# Mutations in a minibinder against a DUF1801 domain-containing protein

A tyrosine on one of the target's strands sits in a site rich in aromatic rings, where it hydrogen bonds to a binder glutamate and packs against a binder tyrosine. The target is a DUF1801 domain-containing protein from a Candidatus Saccharibacteria bacterium, and the binder is a helical protein of 65 residues. All structures and binding outcomes described here are computed, and none is measured.

Target sequence, possibly one domain of the protein: MSKYKTIDEYIEAQPDDAKNRLSEIRKLFHKVLPNTEESIMYDLPAFTVGGYHLYMSGYKNHIGMYPMYGIPELGEEMLPYRGKGTKDALHFKHSEPLPLDLIEKIIKAKDGAG

Starting binder sequence: MTIEEFLSGLEPYERRVARAVLRYPPEFRRAIERAKSQAEALAILDRYIQNFPSPKALEDAMKDQ

In silico complex, binder last:
Amino acid sequence: MSKYKTIDEYIEAQPDDAKNRLSEIRKLFHKVLPNTEESIMYDLPAFTVGGYHLYMSGYKNHIGMYPMYGIPELGEEMLPYRGKGTKDALHFKHSEPLPLDLIEKIIKAKDGAG
Amino acid sequence: MTIEEFLSGLEPYERRVARAVLRYPPEFRRAIERAKSQAEALAILDRYIQNFPSPKALEDAMKDQ
Repeated sequence: MSKYKTIDEYIEAQPDDAKNRLSEIRKLFHKVLPNTEESIMYDLPAFTVGGYHLYMSGYKNHIGMYPMYGIPELGEEMLPYRGKGTKDALHFKHSEPLPLDLIEKIIKAKDGAG
Repeated sequence: MTIEEFLSGLEPYERRVARAVLRYPPEFRRAIERAKSQAEALAILDRYIQNFPSPKALEDAMKDQ
């Protein structure tokens, strides 16, 4: 929680390939959830949703998004974005298009699940 | 495999989740130690994550780190 104070600081510190993608997801959170609040939790961007938080991360080759638990209706759509990590995480590779339509559905579903 | 080996292969968020699960049942630690691969250990972790009653409950467990 002390490494970054804001999502702006976090994004600036990430690899160049992640910066624009993180910014697009950030904009989408505010589009879908006008009342969402930004913070840094566990050194990651966090957005309030449904009484808890959704998190995103930027890495050299992908964006991570967490947690994906509790939205089984999107399970098939999320399958292409399962990385080598837990099923509670999605990975969006920089080598592939960022699936903003799916991410919007995820944010809406997680808000409704809360 | 060792717990440290398993944790070192996780992204930071997933590592915090795993540490939260490690505080509770000793069965999780023993299952990870018996796992023969990172993939097997991840499947074990996924089962424990799904036992949380809600995303809020998981988040609360992570805050104690």

The target tyrosine is Tyr66, and its binder partners are Glu11 and Tyr13. Every mutation is in the binder. Each mutant is built on and compared with the current lead, initially the starting design, and its mutations carry forward only if it becomes the lead.

## Phe52 to Met

Phe52 lies in a binder loop and has no steady contact with the target. Its mutation to Met is flagged for a large predicted loss of affinity. The mutant cannot be placed confidently on the target. Interface contacts do not explain this, although the ring may support the binder's own fold.

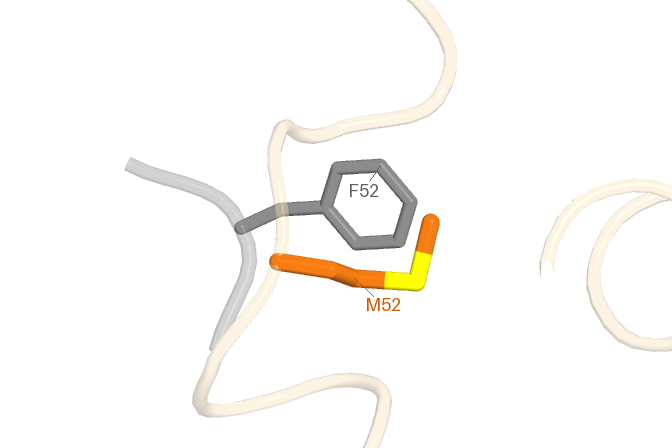
Phe52 to Met, with the old side chain in gray and the new one in orange; target residues, blue in the close-ups, are too distant to be drawn here. Only one of the repeated predictions is pictured each time, with dashes for its possible hydrogen bonds; some don't hold up in repeat predictions, and the text doesn't count them.

## Met62 to Phe

Met62, in helix 5, rests against target Tyr42. Following its mutation to Phe, the complex is predicted to be much less stable. No reliable binding mode emerges, perhaps because a rigid ring cannot adapt to Tyr42 as flexible methionine does.

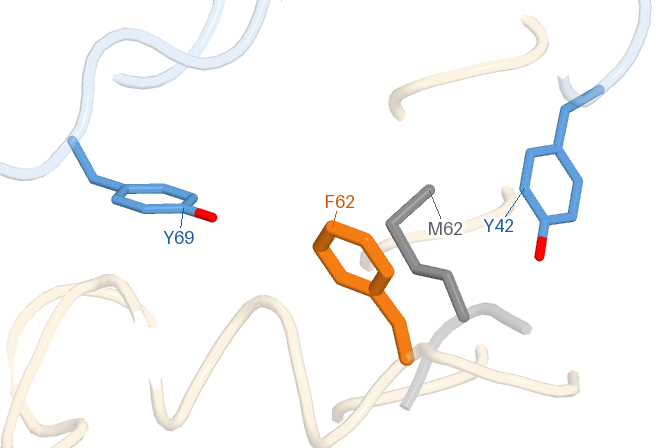
Met62 to Phe, with target Tyr42 and Tyr69.

## Pro12 to Val

Pro12, in helix 2, only grazes target Tyr59. In this binder, Val at that position boosts predicted binding, and the mutant becomes the current lead.

Val12 packs against target Leu44, and its backbone hydrogen bonds to Tyr59. Proline lacks an amide hydrogen, so freeing the backbone plausibly contributes. Elsewhere, binder Gln50 gains a hydrogen bond to target Tyr69, while binder Tyr13 and Leu42 lose their packing against target Leu44 and Thr86, respectively.

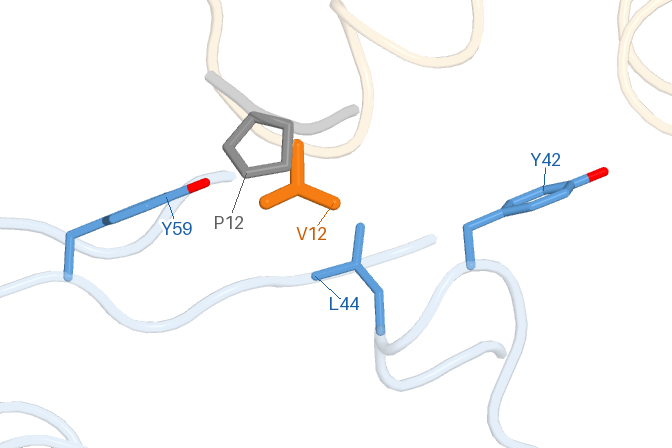
Pro12 to Val, with target Tyr42, Leu44 and Tyr59.

## Val12 to Ser, Pro55 to Trp and Glu59 to Gln

Val12 contacts target Leu44 and Tyr59. In helix 5, Pro55 and Glu59 both lie against target Tyr52, and Glu59 hydrogen bonds to target His53 and Tyr55. Substituting Ser, Trp and Gln, respectively, sharply reduces predicted affinity. The bound arrangement becomes uncertain. Lost nonpolar packing at 12, bulk at 55 and lost charge at 59 are all possible causes.

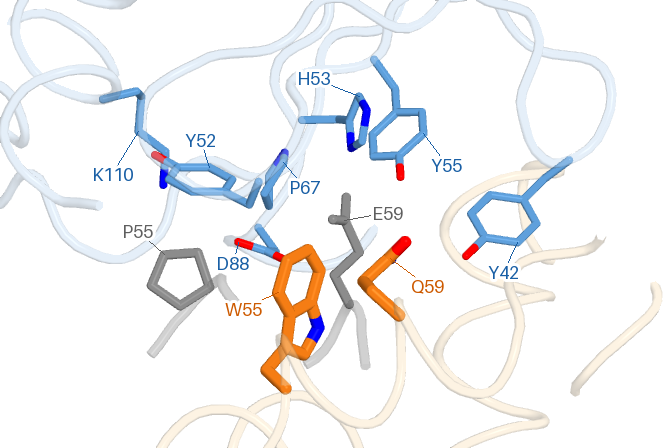
Glu59 to Gln and Pro55 to Trp, with target residues including Tyr52, His53 and Tyr55.

## Val12 to Tyr, Gln50 to Ile and Pro55 to Trp

Gln50, in helix 4, packs against and hydrogen bonds to target Tyr69, while Val12 and Pro55 meet target Leu44 and Tyr52. The combined mutations are flagged for a large predicted affinity loss, with no dependable placement. Isoleucine cannot make the side-chain hydrogen bond, and either new ring may crowd the interface. Trp55 is shared with the previous mutant, but its effect is not isolated.

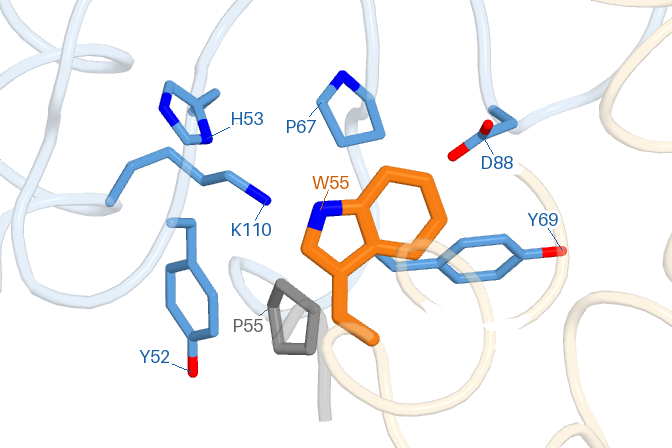
Pro55 to Trp, with target residues including Tyr52, Tyr69 and Lys110.

## Arg16 to Lys, Val21 to Ile and Asp46 to Glu

In helix 2, Arg16 leans on target Tyr42 and Val21 has no steady target partner. Asp46, in helix 4, contacts target Thr86 and hydrogen bonds to target Tyr69 and the Lys87 backbone. Following these mutations, the modelled complex is far less stable and has no well-defined geometry. All charges are preserved, which points to side-chain shape or reach.

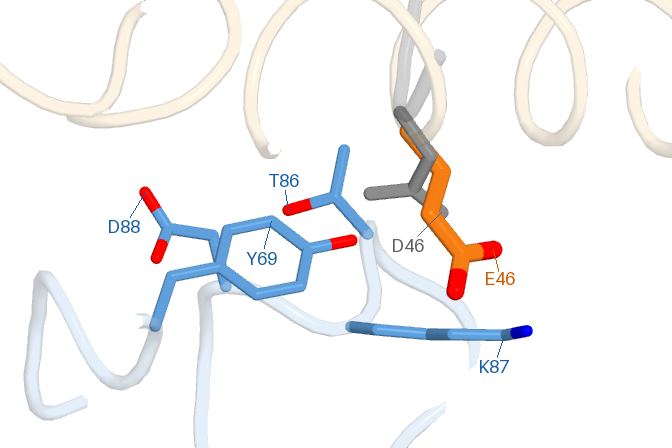
Asp46 to Glu, with target Tyr69, Thr86, Lys87 and Asp88.

## Glu14 to Asn, Arg16 to Gln and Glu59 to Asp

Glu14, in helix 2, lies against target Gly85 and hydrogen bonds to target Thr86. Arg16 touches target Tyr42, and Glu59 bonds to target His53 and Tyr55. In this binder, the three mutations together boost predicted binding, and all enter the current lead.

Asp59 keeps the glutamate's contacts with a shorter side chain, and Gln16 stays on Tyr42, which gains a hydrogen bond from the backbone of binder Lys63. Asn14 only brushes the target, and binder Gln50 loses its bond to target Tyr69. The shorter acid may seat helix 5 better, but no single mutation can be credited.

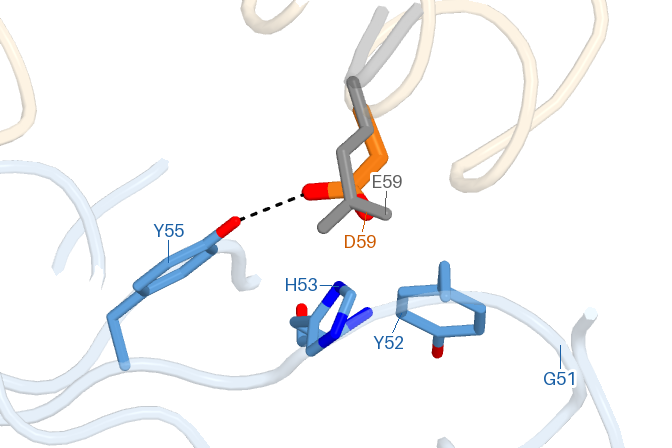
Glu59 to Asp, with target Gly51, Tyr52, His53 and Tyr55.

## Glu11 to Tyr

From a binder loop, Glu11 packs against target Tyr59 and hydrogen bonds to target His62, Tyr66 and His91. The Tyr substitution greatly reduces predicted affinity, leaving no convincing bound structure. A compact carboxylate can accept hydrogen bonds from several directions, which a bulky phenol probably cannot reproduce here.

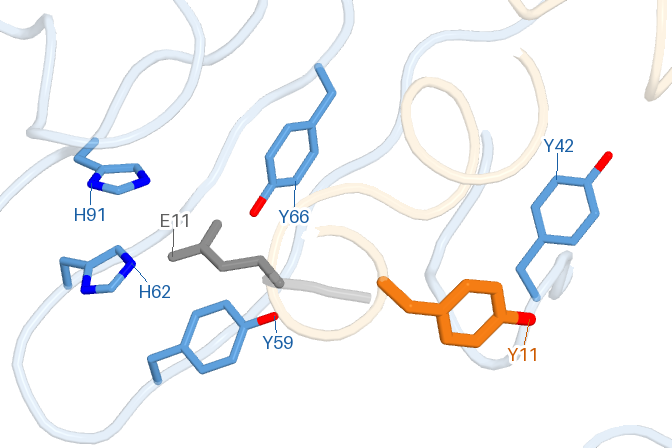
Glu11 to Tyr, with target residues including His62, Tyr66 and His91.

## Met62 to Lys

Met62 still lies against target Tyr42. Mutation to Lys is flagged for a large computed loss of affinity, and the binder's position becomes uncertain. Lysine is flexible but charged. Taken with the Phe mutant, this suggests that the position needs both flexibility and nonpolar character.

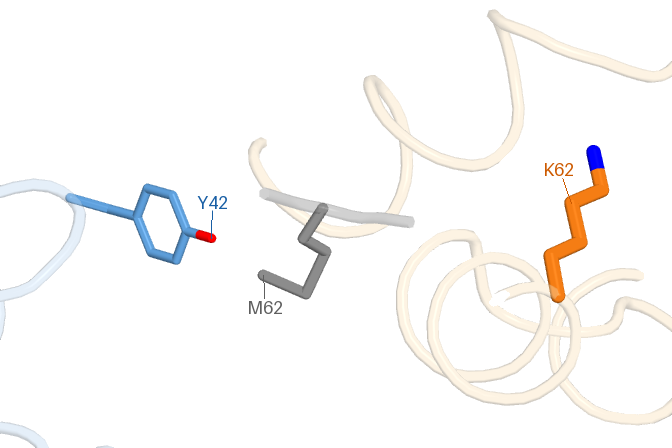
Met62 to Lys, with target Tyr42.

## Asp59 to Gln

Asp59 packs against target Tyr52 and hydrogen bonds to target Tyr55 and to the side chain and backbone of target His53. Following its mutation to Gln, the complex is predicted to be much less stable, with no reliable binding mode. Both Glu and Asp support these bonds, and Gln is nearly the size of Glu, so the carboxylate appears to be what matters.

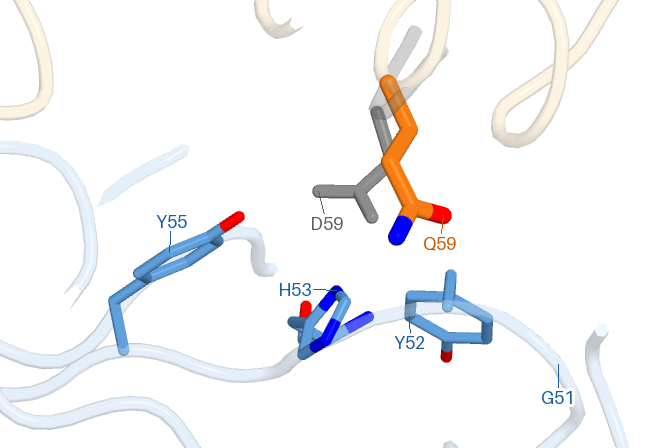
Asp59 to Gln, with target Gly51, Tyr52, His53 and Tyr55.

## Tyr13 to Met, Leu45 to Phe and Lys63 to Val

Tyr13 nestles against target Tyr55, Tyr66 and Pro67, and Leu45, in helix 4, skims target Thr86. Lys63, in helix 5, meets target Met41 and Tyr42. In this binder, the combined mutations strongly reduce predicted binding. No clear complex emerges. Loss of aromatic packing at 13 is a plausible cause, though the other mutations may contribute.

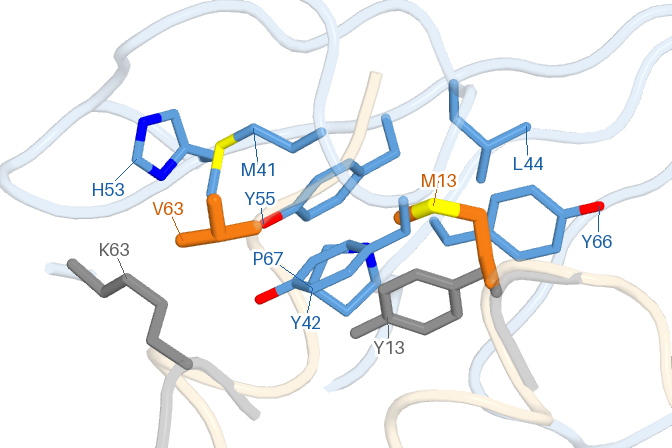
Tyr13 to Met and Lys63 to Val, with target residues including Met41, Tyr42, Tyr55 and Tyr66.

## Ile49 to His

Ile49, in helix 4, sits against target Tyr69 and Asp88. The His substitution markedly reduces predicted affinity, and the mutant cannot be positioned with confidence. A flat, polar imidazole probably fits this space less well than a branched aliphatic group.

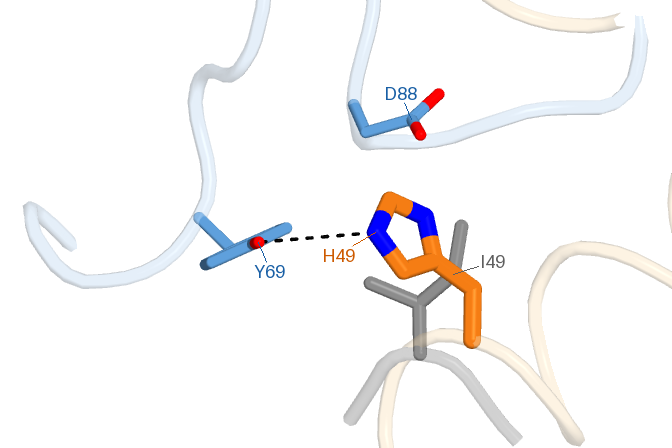
Ile49 to His, with target Tyr69 and Asp88.

## Asp46 to Glu

Asp46 bridges target Tyr69 and the Lys87 backbone through hydrogen bonds. Its mutation to Glu, now made alone, is flagged for a large predicted affinity loss.

Glu46 retains the backbone bond and the packing against target Thr86 and Lys87, but bonds to Thr86 in place of Tyr69. The extra methylene seems to move the carboxylate out of its bridging position. This could also account for the earlier triple mutant containing Glu46.

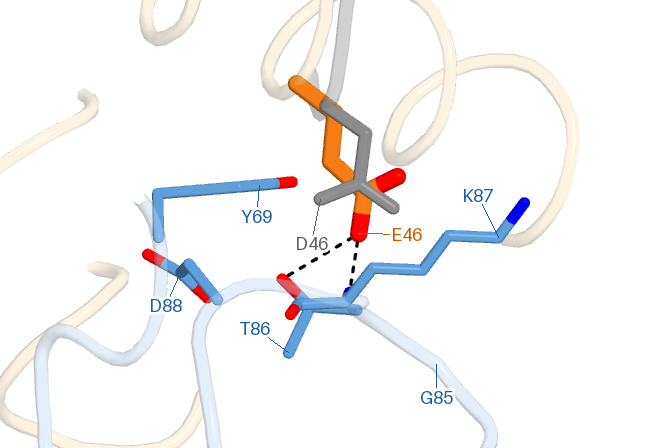
Asp46 to Glu, with target residues including Tyr69, Thr86 and Lys87.

## Lys56 to Thr, Leu58 to His and Asp59 to Leu

In helix 5, Lys56 lightly touches target Gly51 and Tyr52, Leu58 grazes target Asp88, and Asp59 bonds to target His53 and Tyr55. Following these mutations, the modelled complex is far less stable and its arrangement is unresolved. Removal of the carboxylate may be sufficient, as the Gln59 mutant suggests.

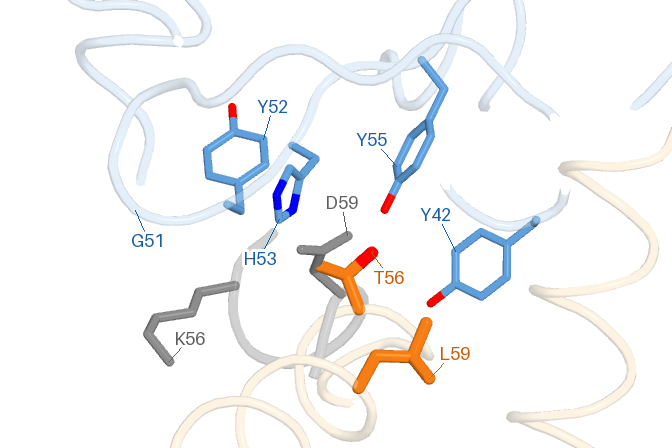
Lys56 to Thr and Asp59 to Leu, with target residues including Tyr52, His53 and Tyr55.

## Leu42 to Asp

Binder Leu42, in helix 4, touches target Gly85. In this binder, Asp leaves predicted binding essentially unaltered and is not carried forward. Asp42 keeps the Gly85 contact, and binder Asn14 gains packing against target Tyr66. The glycine contact apparently depends little on side-chain chemistry.

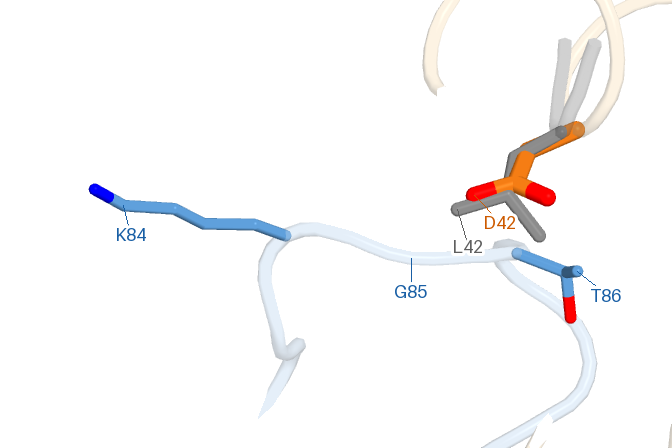
Leu42 to Asp, with target Lys84, Gly85 and Thr86.

## Asn14 to Glu, Tyr24 to Gln and Asn51 to Arg

Asn14 makes only glancing contact with target Tyr66, Thr86 and Ala89. Tyr24, in helix 2, and Asn51, in helix 4, have no steady target partners. The triple substitution enhances predicted affinity and becomes the current lead.

The restored Glu14 hydrogen bonds to the side chain and backbone of Thr86. Binder Ile49 also meets Thr86, and binder Gln50 regains its bond to target Tyr69. Gln24 and Arg51 remain off the interface, so Glu14 is the likeliest contributor, although its effect is not isolated.

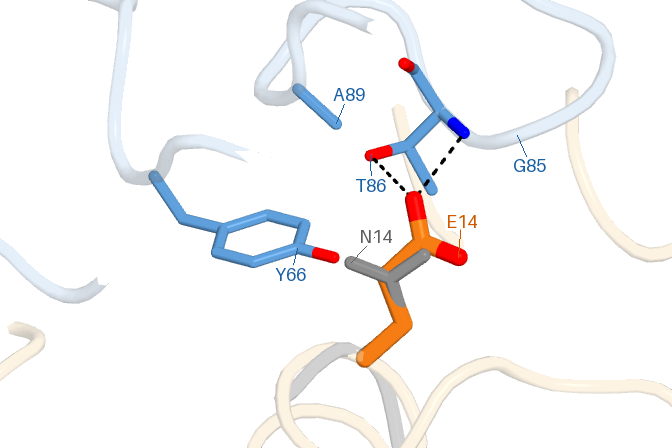
Asn14 to Glu, with target Tyr66, Gly85, Thr86 and Ala89.

## Pro55 to Ser

Pro55 rests on target Tyr52. Mutation to Ser is flagged for a predicted affinity gain, and the mutant becomes the current lead.

Ser55 keeps that packing, hydrogen bonds to target Lys110 and forms a backbone-to-backbone bond with target Gly114. Binder Lys56 also settles against Tyr52. Serine probably helps by supplying a hydroxyl and a free backbone amide without adding bulk.

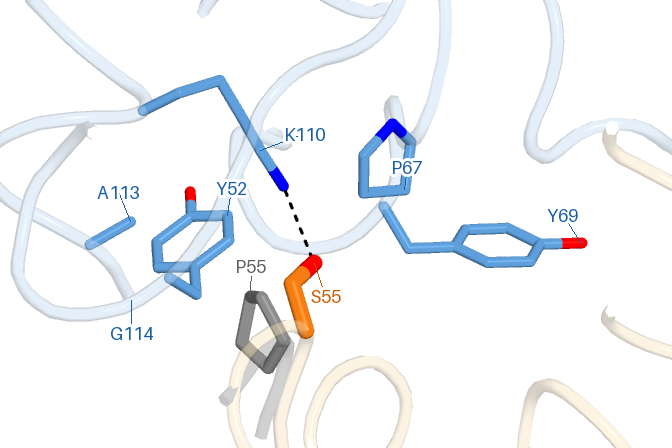
Pro55 to Ser, with target residues including Tyr52, Lys110 and Gly114.

## The resulting design

The Ser55 mutant is the best design overall, with a confidently modelled interface and far better predicted binding than the start. Its net mutations are Pro12 to Val, Arg16 to Gln, Tyr24 to Gln, Asn51 to Arg, Pro55 to Ser and Glu59 to Asp.

Final binder sequence: MTIEEFLSGLEVYERQVARAVLRQPPEFRRAIERAKSQAEALAILDRYIQRFPSSKALDDAMKDQ

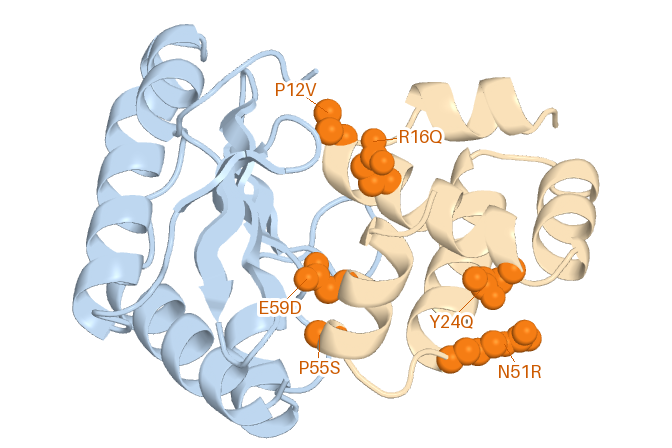
The final complex, with the target in pale blue, the binder in pale orange and side chains that differ from the start as orange spheres.

## What this target wants from a binder

The predictions favor precisely placed carboxylates. Binder Glu11 engages target His62, Tyr66 and His91; Asp46 bridges target Tyr69 and Lys87; and Asp or Glu at 59 meets target His53 and Tyr55. Glu14 appears useful against target Thr86, though it is dispensable.

Around these acids, the favored designs place flexible, nonpolar Met62 on target Tyr42, aliphatic Ile49 on target Tyr69, and aromatic Tyr13 on target Tyr55 and Tyr66, although Tyr13 is never mutated alone. At binder positions 12 and 55, Val and Ser are preferred to proline and add backbone hydrogen bonds. Binder position 42 accepts either Leu or Asp.

The predictions argue against removing the acid at binder position 11 or 59, lengthening it at 46, or introducing His at 49, Met at 52, or Phe or Lys at 62. Large aromatics at 12 and 55 are also suspect, on the weaker evidence of combined mutations.